# Mutating a minibinder against a viral tape measure chaperone

A phenylalanine near the end of a helix marked the binding site on the target, a viral tape measure chaperone. Aromatic side chains from a helical minibinder of 64 residues gathered around its ring. All structures and binding effects described here were computed, and none was measured.

Target sequence: MINLKDIALDTKQIEVEYPGLEGFILQLNHISKNKSREILKASEKVTMKSGRPVSGMDDDKFNELFVEASISGWKGLTLAHLDNLMLLNLEGHDLSEEVPFSIDNGVMLMKNSAAFDEWINGIVFQIDSFRATKS

Starting binder sequence: DRDRRRRLLEIAEELEEMARRAAGKRGSPRRVSRLLKIARIVRYFLENDFDPDFIEFFVERFLR

Predicted starting complex, target first:
């Protein structure tokens, strides 16, 4: 008898090239509905307003947890690529310099590039993006 | 909970209508694409039983 908890996967990973930015390759993980609920709950903050607790969302914490769950790494991200995604002060920098993956760098990219934010959200929640197919 | 899901579906439909209006002669292709992408993701969340609290947060984050 198959017990689903013995064979179920919590997540799965793919490698994807960012469209239009040749050489920028990300390792992305699926975010299930259960994982999304965990992230939302962990991002909740309670603040005091006129002596009463008020529940709200910590946007920075949400972005950190989202990046941690959805991105395992990337390679080949150059400043030239980033210049197409967000505003940069490139004075003193070579456009061929690479920006390594870190949770902080991922959060900055999400916060400052609507295109990147929309793209990654369009992939990581949809389980079909992570299904093995005969391509 | 069904009431929240119905209101979220209405939001998705409203985004699609806004995209159709933006696609007129003076439309912005980027705005049209953005609105349709948000609506598609919201519909996906509804179809796959994502928590309404998460869906509402998602909508607020992208329409801000």
């Amino acid at each position: 008898m198959i017990n689903l908890k013995d064979i179920a996967l919590d997540t799965k990973q793919i490698e994807v090239e960012y469209p239009g930015l040749e050489g920028f390759i990300l390792q992305l993980n699926h975010i299930s509905k259960n994982k999304s609920r965990e992230i939302l709950k962990a991002s909740e903050k309670v603040t005091m307003k006129s002596g009463r607790p008020v529940s709200g969302m910590d946007d920075d914490k949400f972005n950190e947890l989202f990046v941690e769950a959805s991105i395992s790494g990337w390679k080949g991200l150059t400043l030239a690529h980033l210049d197409n995604l967000m505003l940069l002060n490139l004075e003193g920098h070579d456009l061929s310099e690479e920006v390594p993956f870190s949770i902080d760098n991922g959060v900055m990219l999400m916060k400052n590039s609507a295109a990147f934010d929309e793209w990654i959200n369009g992939i990581v929640f949809q389980i079909d993006s992570f299904r093995a197919t005969k391509s | 909970d069904r009431d929240r899901r119905r209101r979220l579906l209405e939001i998705a439909e409203e985004l699609e209508e806004m995209a159709r209006r933006a696609a007129g002669k003076r439309g912005s292709p980027r705005r049209v694409s953005r609105l349709l992408k948000i609506a598609r993701i919201v519909r996906y969340f509804l179809e796959n039983d994502f928590d309404p609290d998460f869906i509402e947060f998602f909508v607020e984050r992208f329409l801000r």

That phenylalanine was target F125, and its neighbours were binder Y44 and F45 on helix 2, F54 on helix 3, and F50 in the loop between them. Farther along helix 3, binder F57 and R61 lay against target F62. Each step was compared with the baseline, the best design up to that point.

## Step 1: position 61

One would expect the variant with R to W at position 61 to bind far more weakly than the baseline. The arginine had rested against target F62, hydrogen-bonded to N63 and formed a salt bridge with D117. The variant could not be placed reliably on the target, perhaps because a rigid, neutral ring cannot mimic a flexible stem with a charged tip.

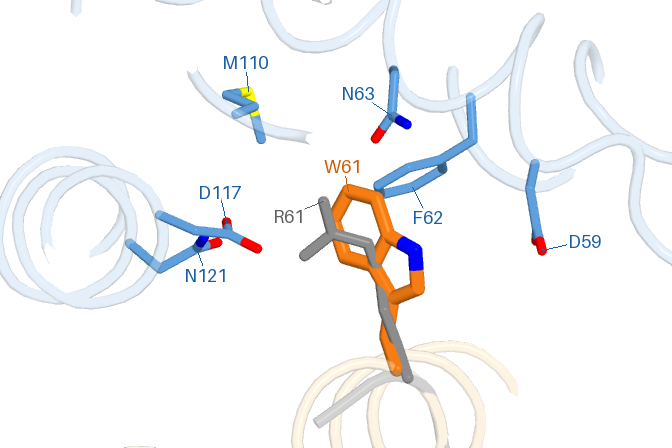
R to W at position 61, overlaid on the earlier pose, with the old side chain gray, the new one orange, and target residues including F62, N63 and D117 blue. These views use one predicted model apiece and draw its polar contacts as dashes; the text goes by what most predictions agree on, which may be fewer bonds.

## Step 2: positions 37 and 57

For the binder carrying K to S at position 37 and F to Y at position 57, predicted association was favored over the baseline. Position 37, on helix 2, made no consistent contact before or after. Binder Y57 preserved the packing against target L40, M57 and F62 and added a hydrogen bond to D59. Its hydroxyl was a plausible source of the gain, although neither mutation was tested alone. Both were carried forward.

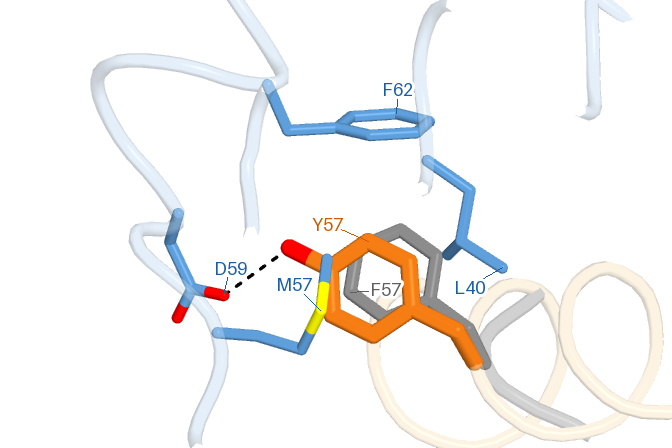
F to Y at position 57, with target L40, M57, D59 and F62.

## Step 3: positions 50 and 61

F to N at position 50 and R to L at position 61 sent predicted binding sharply downward. Binder F50 had covered target S32, K33, S36 and F125, a surface that a small amide would struggle to span. Leucine, for its part, could not supply the arginine's hydrogen bond to target N63. No dependable complex emerged, and either loss could have been responsible.

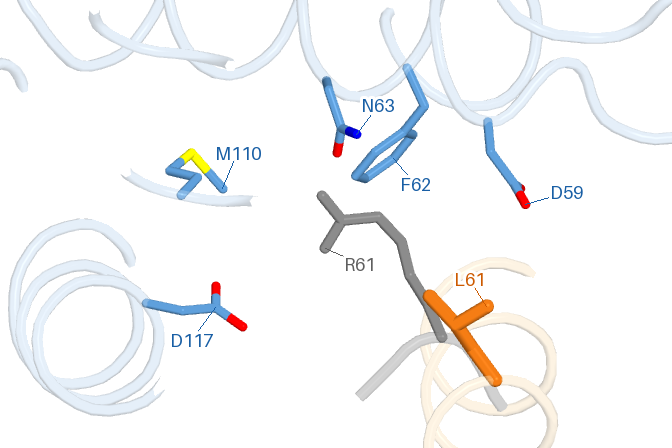
R to L at position 61, overlaid on the earlier pose, with target F62, N63 and D117.

## Step 4: positions 41 and 50

With I to T at position 41 and F to T at position 50, the modelled complex seemed much more loosely bound. Binder I41, on helix 2, had leaned on target N121 and G122, while binder F50 had bridged target K33 and F125. Both threonines offered less nonpolar surface, but the variant's placement was too uncertain to show their contacts.

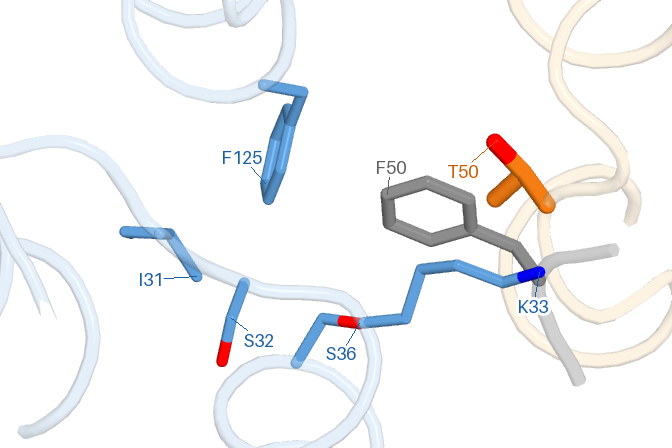
F to T at position 50, with target S32, K33, S36 and F125.

## Step 5: positions 44, 50 and 51

With Y to G at position 44, F to R at position 50 and D to N at position 51 in place, the binder was predicted to underperform the baseline badly. No clear binding mode was found. Glycine removed a side chain that had lain against target F125 and Q126 and hydrogen-bonded to the backbone of F125 and I127. Arginine may also have been repelled by target K33, whereas the lost aspartate had only grazed target R37.

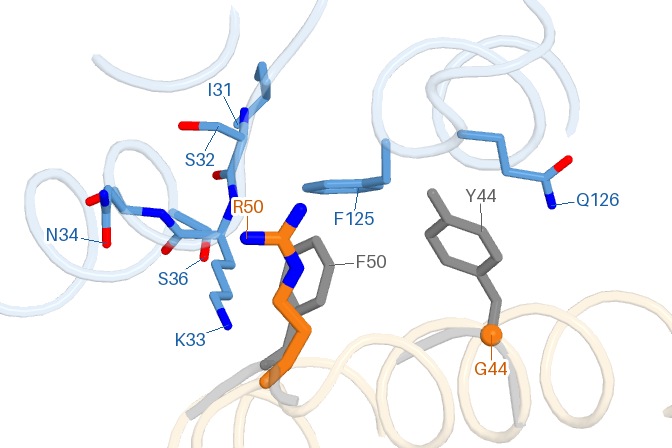
F to R at position 50 and Y to G at position 44, overlaid on the earlier pose, with target K33, S36, F125 and Q126.

## Step 6: positions 44, 49 and 61

The binder was modified through Y to H at position 44, D to G at position 49 and R to K at position 61, and its predicted affinity fell. Binder H44 hydrogen-bonded to target Q126 and the F125 backbone, but lost the packing against F125 and the bond to I127. Binder K61 engaged target N63 and D117 without resting on F62. Loop position 49 merely brushed target K33 in either form. Polar contacts apparently did not compensate for lost packing, though the glycine might also have loosened the loop.

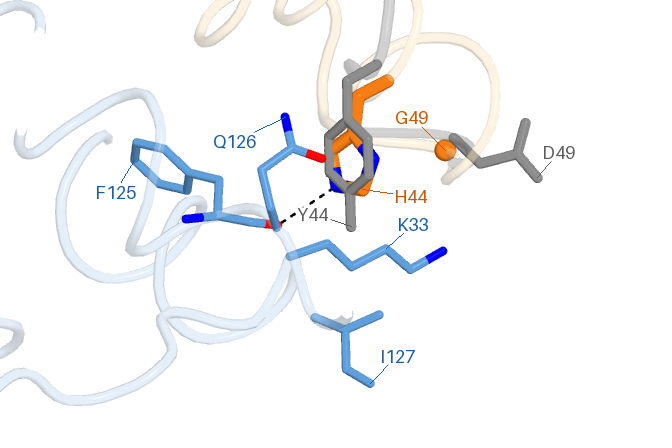
Y to H at position 44 and D to G at position 49, with target K33, F125, Q126 and I127.

## Step 7: position 61

One would expect R to L at position 61, by itself, to give much weaker binding than the baseline. The contacts with target F62 and N63 gave way to an unresolved interface, so this mutation was damaging even without its partner from step 3. Hydrophobic character alone seemed insufficient beside target N63 and the acidic D117.

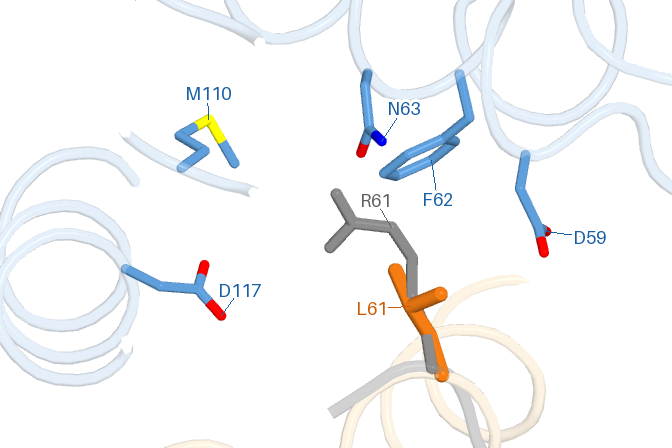
R to L at position 61, overlaid on the earlier pose, with target D59, F62, N63 and D117.

## Step 8: position 61

For the binder carrying R to Q at position 61, computed association was strongly disfavored relative to the baseline. Glutamine can donate hydrogen bonds, as arginine had to target N63, yet no trustworthy arrangement resulted. Together with the tryptophan and leucine variants, this suggested a need for long reach, positive charge or both.

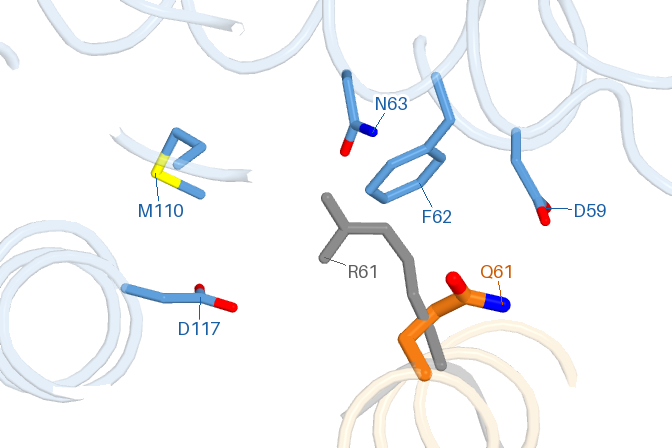
R to Q at position 61, with target F62, N63 and D117.

## Step 9: positions 50, 51 and 53

F to M at position 50, D to P at position 51 and D to Q at position 53 moved predicted binding steeply downward. Binder M50 still met target K33 and S36, but no longer S32 or F125. Binder P51 settled against target L40, which binder Q53 only skimmed. Backbone hydrogen bonds appeared from binder N48 and D49 to target K33 and R37, respectively. Meanwhile, binder Y44 lost its bond to target I127, and binder Y57 left target L40. The altered loop may thus have disturbed both flanking helices.

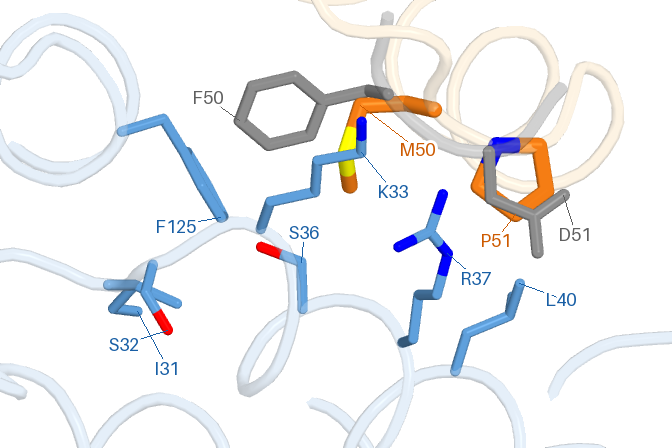
F to M at position 50 and D to P at position 51, with target K33, S36, R37, L40 and F125.

## Step 10: positions 44, 45 and 61

With Y to F at position 44, F to L at position 45 and R to L at position 61, the predicted complex seemed far more loosely bound. Its geometry was uncertain. The mutations removed the hydroxyl that had bonded to the target backbone, a ring that had touched target F125, and the arginine. Because binder L61 alone had been so harmful, little could be learned about the other changes.

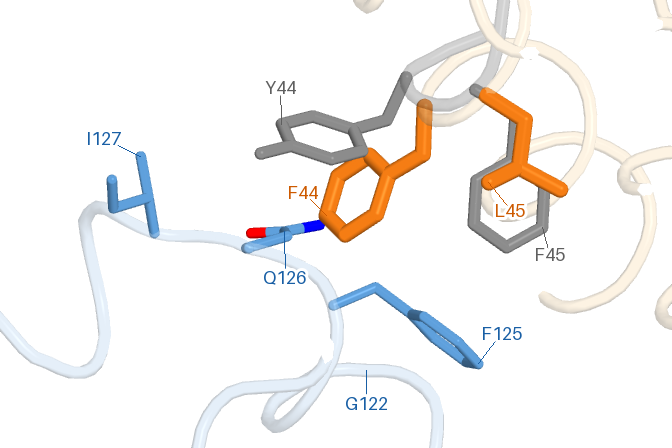
Y to F at position 44 and F to L at position 45, overlaid on the earlier pose, with target G122, F125, Q126 and I127.

## Step 11: positions 37, 50 and 57

With S to D at position 37, F to R at position 50 and Y to A at position 57 in place, the binder fell far short of the baseline in predicted binding. It found no convincing seat on the target. Position 37 had lacked a stable partner, but the other mutations stripped away the rings that had met target F125 and the patch of L40, M57 and F62. That lost packing was a likely cause.

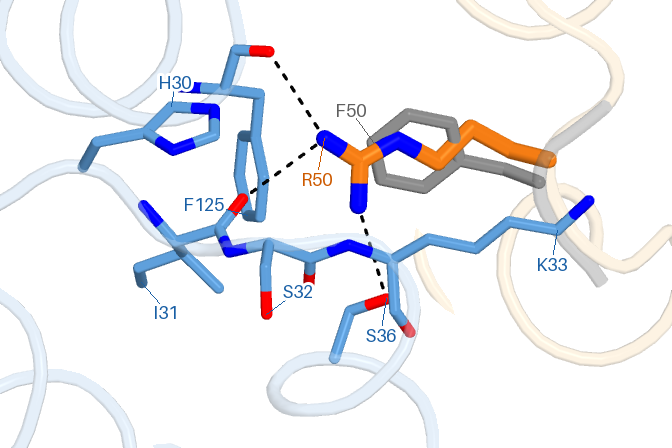
F to R at position 50, with target S32, K33, S36 and F125.

## Step 12: positions 30 and 57

The binder was altered through R to E at position 30 and Y to F at position 57, and its computed affinity dropped. Position 30, on helix 2, lost a glancing contact with target A115. Binder F57 retained the ring's packing but could not hydrogen-bond to target D59. This agreed with step 2 in suggesting a useful hydroxyl, although the charge reversal could also have contributed.

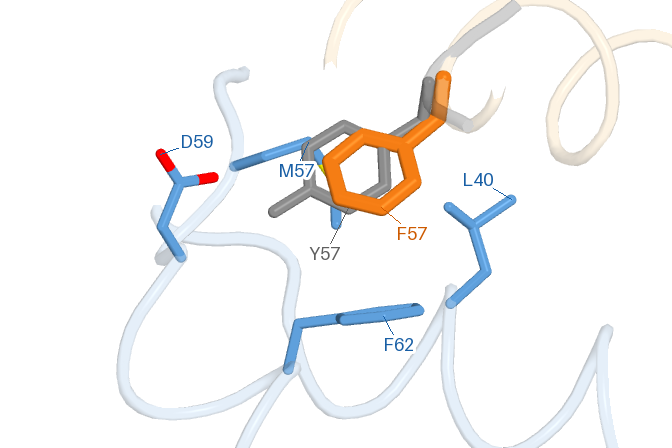
Y to F at position 57, with target L40, M57, D59 and F62.

## Step 13: position 11

One would expect the variant with I to E at position 11 to bind about as tightly as the baseline. Neither side chain at this helix 1 position engaged the target consistently, which probably explained why so large a chemical change mattered so little. The mutation was not kept.

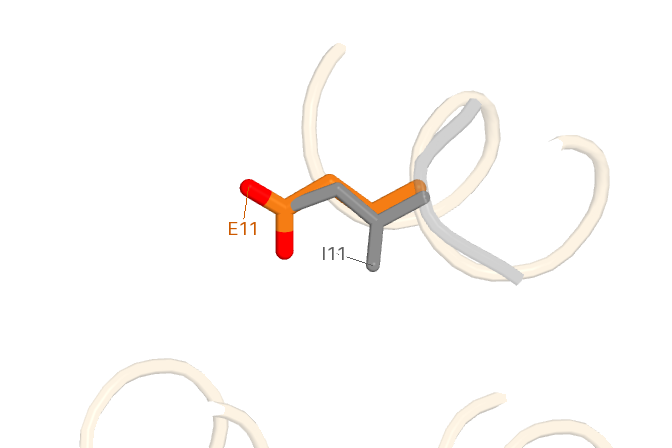
I to E at position 11, with no target residue close enough to draw.

## Step 14: position 41

For the binder carrying I to N at position 41, modelled association was favored over the baseline. Isoleucine had pressed against target N121 and G122, whereas asparagine only lightly touched those residues and Q126. A small amide may have suited these polar surroundings, but the contacts themselves did not explain the gain. The mutation joined the baseline.

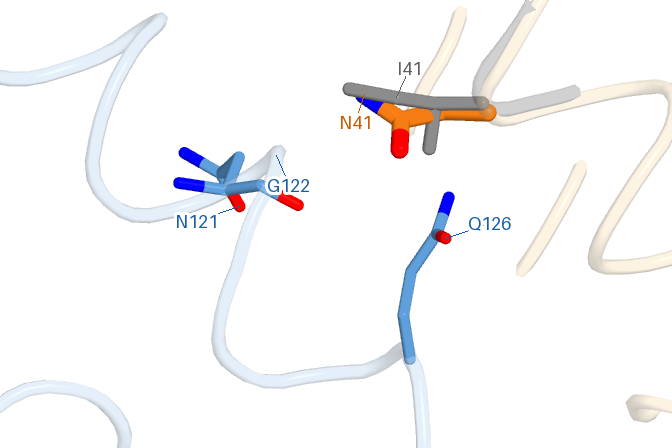
I to N at position 41, with target N121, G122 and Q126.

## Step 15: position 13

E to Q at position 13 moved predicted binding in neither direction appreciably. The mutation removed a charge from helix 1, at a position with no lasting target contact before or after. The baseline retained its glutamate.

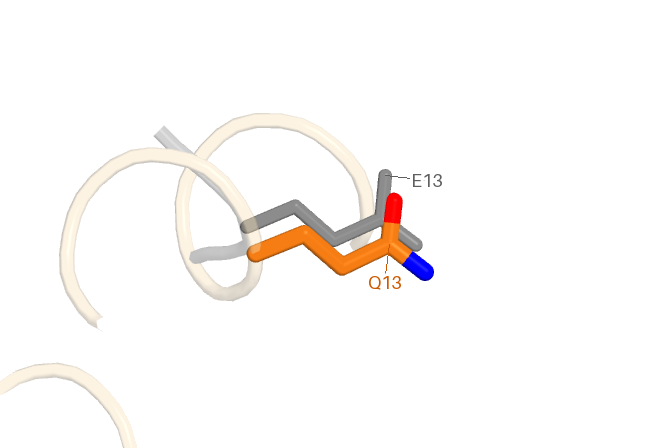
E to Q at position 13, with no target residue close enough to draw.

## Step 16: positions 44, 50 and 62

With Y to N at position 44, F to Y at position 50 and F to S at position 62, the modelled complex seemed more tightly bound. Unlike earlier replacements there, binder Y50 preserved the packing against target S32, K33, S36 and F125, and it added a hydrogen bond to the I31 backbone. Binder N44 still bonded to the target F125 backbone and lay against Q126, but gave up the F125 packing and the I127 bond. On helix 3, binder S62 lost the phenylalanine's contacts with target D117 and N121. The new tyrosine hydroxyl offered an attractive explanation, but no variant isolated it. All three mutations were carried forward.

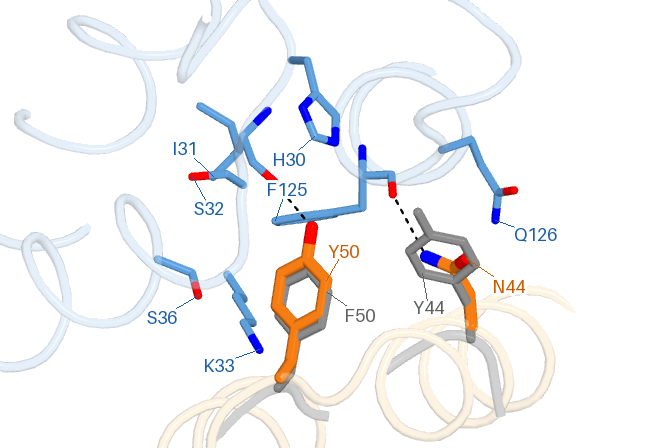
F to Y at position 50 and Y to N at position 44, with target I31, K33, S36, F125 and Q126.

## Step 17: positions 45, 53 and 54

With F to Y at position 45, D to W at position 53 and F to Y at position 54 in place, the binder was predicted to underperform the baseline by a wide margin. It shifted on the target. Binder Y45 left target F125, binder W53 spread across target R37, L40, K41 and E44, and binder Y54 exchanged contact with target S36 for packing and a hydrogen bond at N121. Other bonds formed, but binder N44 and Y50 lost theirs to the target backbone at F125 and I31. The added bulk and polarity may have displaced a better fit.

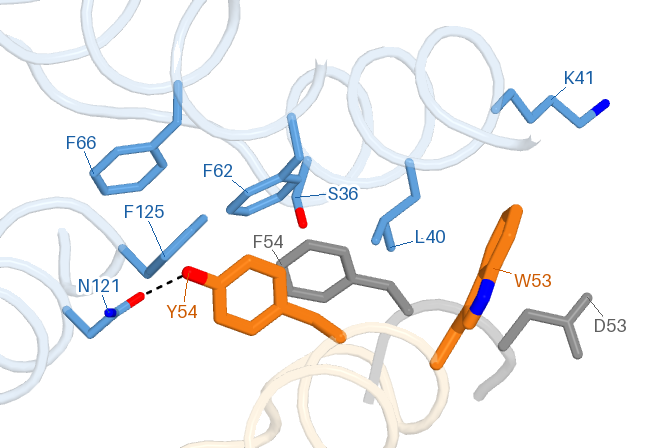
F to Y at position 54 and D to W at position 53, with target L40, K41, F62, N121 and F125.

## Step 18: position 41

The binder was changed through N to Y at position 41, and its expected affinity declined. Tyrosine lay against target N121 and hydrogen-bonded to the E118 backbone, but binder N44 lost its packing against target Q126. Since isoleucine had also fared worse than asparagine, a bulky, more hydrophobic residue seemed less suitable here despite making closer contact.

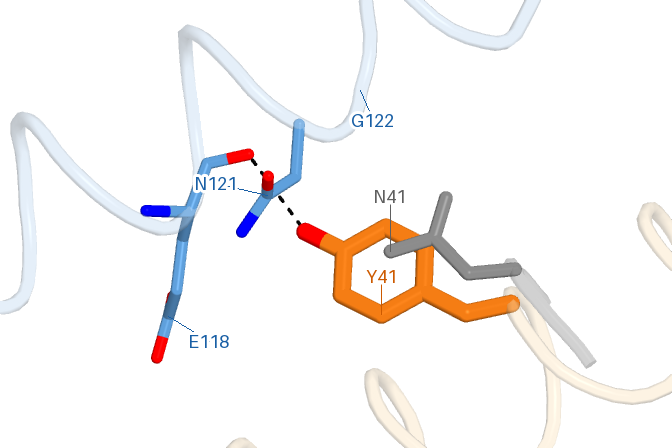
N to Y at position 41, with target E118, N121 and G122.

## Step 19: position 48

One would expect the variant with N to E at position 48 to bind roughly as tightly as the baseline. At the end of helix 2, both side chains made only marginal contact with target K33, so the added charge yielded no salt bridge. Binder R34 gained packing against target E118 without evident benefit, and the mutation was not kept.

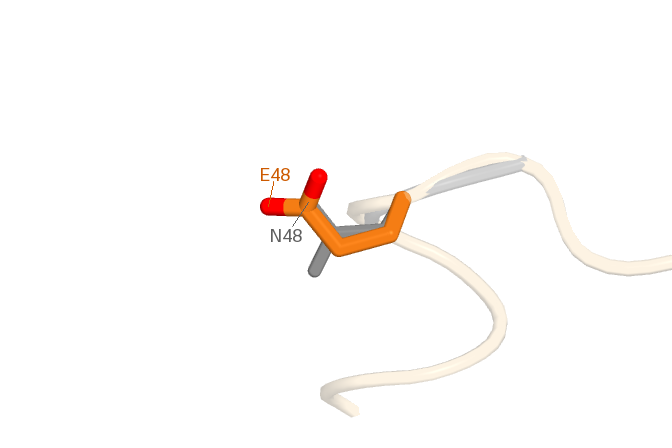
N to E at position 48, with no target residue close enough to draw.

## The final design and the target's preferences

The best design came from step 16 and was predicted to bind far better than the start, with a confidently modelled interface. It carried K to S at position 37, I to N at position 41, Y to N at position 44, F to Y at positions 50 and 57, and F to S at position 62.

Final binder sequence: DRDRRRRLLEIAEELEEMARRAAGKRGSPRRVSRLLSIARNVRNFLENDYDPDFIEYFVERSLR

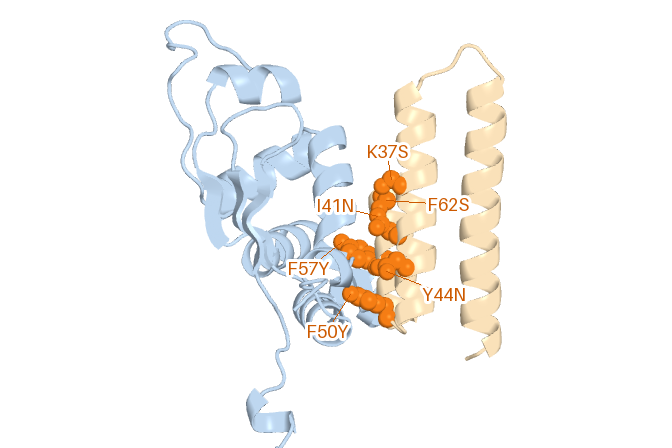
The final complex, with the target pale blue, the binder pale orange, and side chains that differ from the start as orange spheres.

The predictions favored an aromatic core, with binder F45, Y50 and F54 around target F125, and binder F54 and Y57 over target L40 and F62. Tyrosine appeared to suit positions 50 and 57, where the ring kept its packing and the hydroxyl reached the target I31 backbone or D59. Position 61 favored arginine, which combined packing against target F62 with polar bonds to N63 and D117. Asparagine was preferred at position 41 and accommodated at position 44, where it maintained a hydrogen bond to the target backbone.

The predictions most clearly disfavored the neutral residues tried at position 61, and they also discouraged bulk at position 41. Variants that lost the ring at position 50, or enlarged positions 45, 53 and 54 together, fared very poorly, although that evidence came from combined mutations. New contacts were generally a poor trade when they displaced the established packing and backbone hydrogen bonds.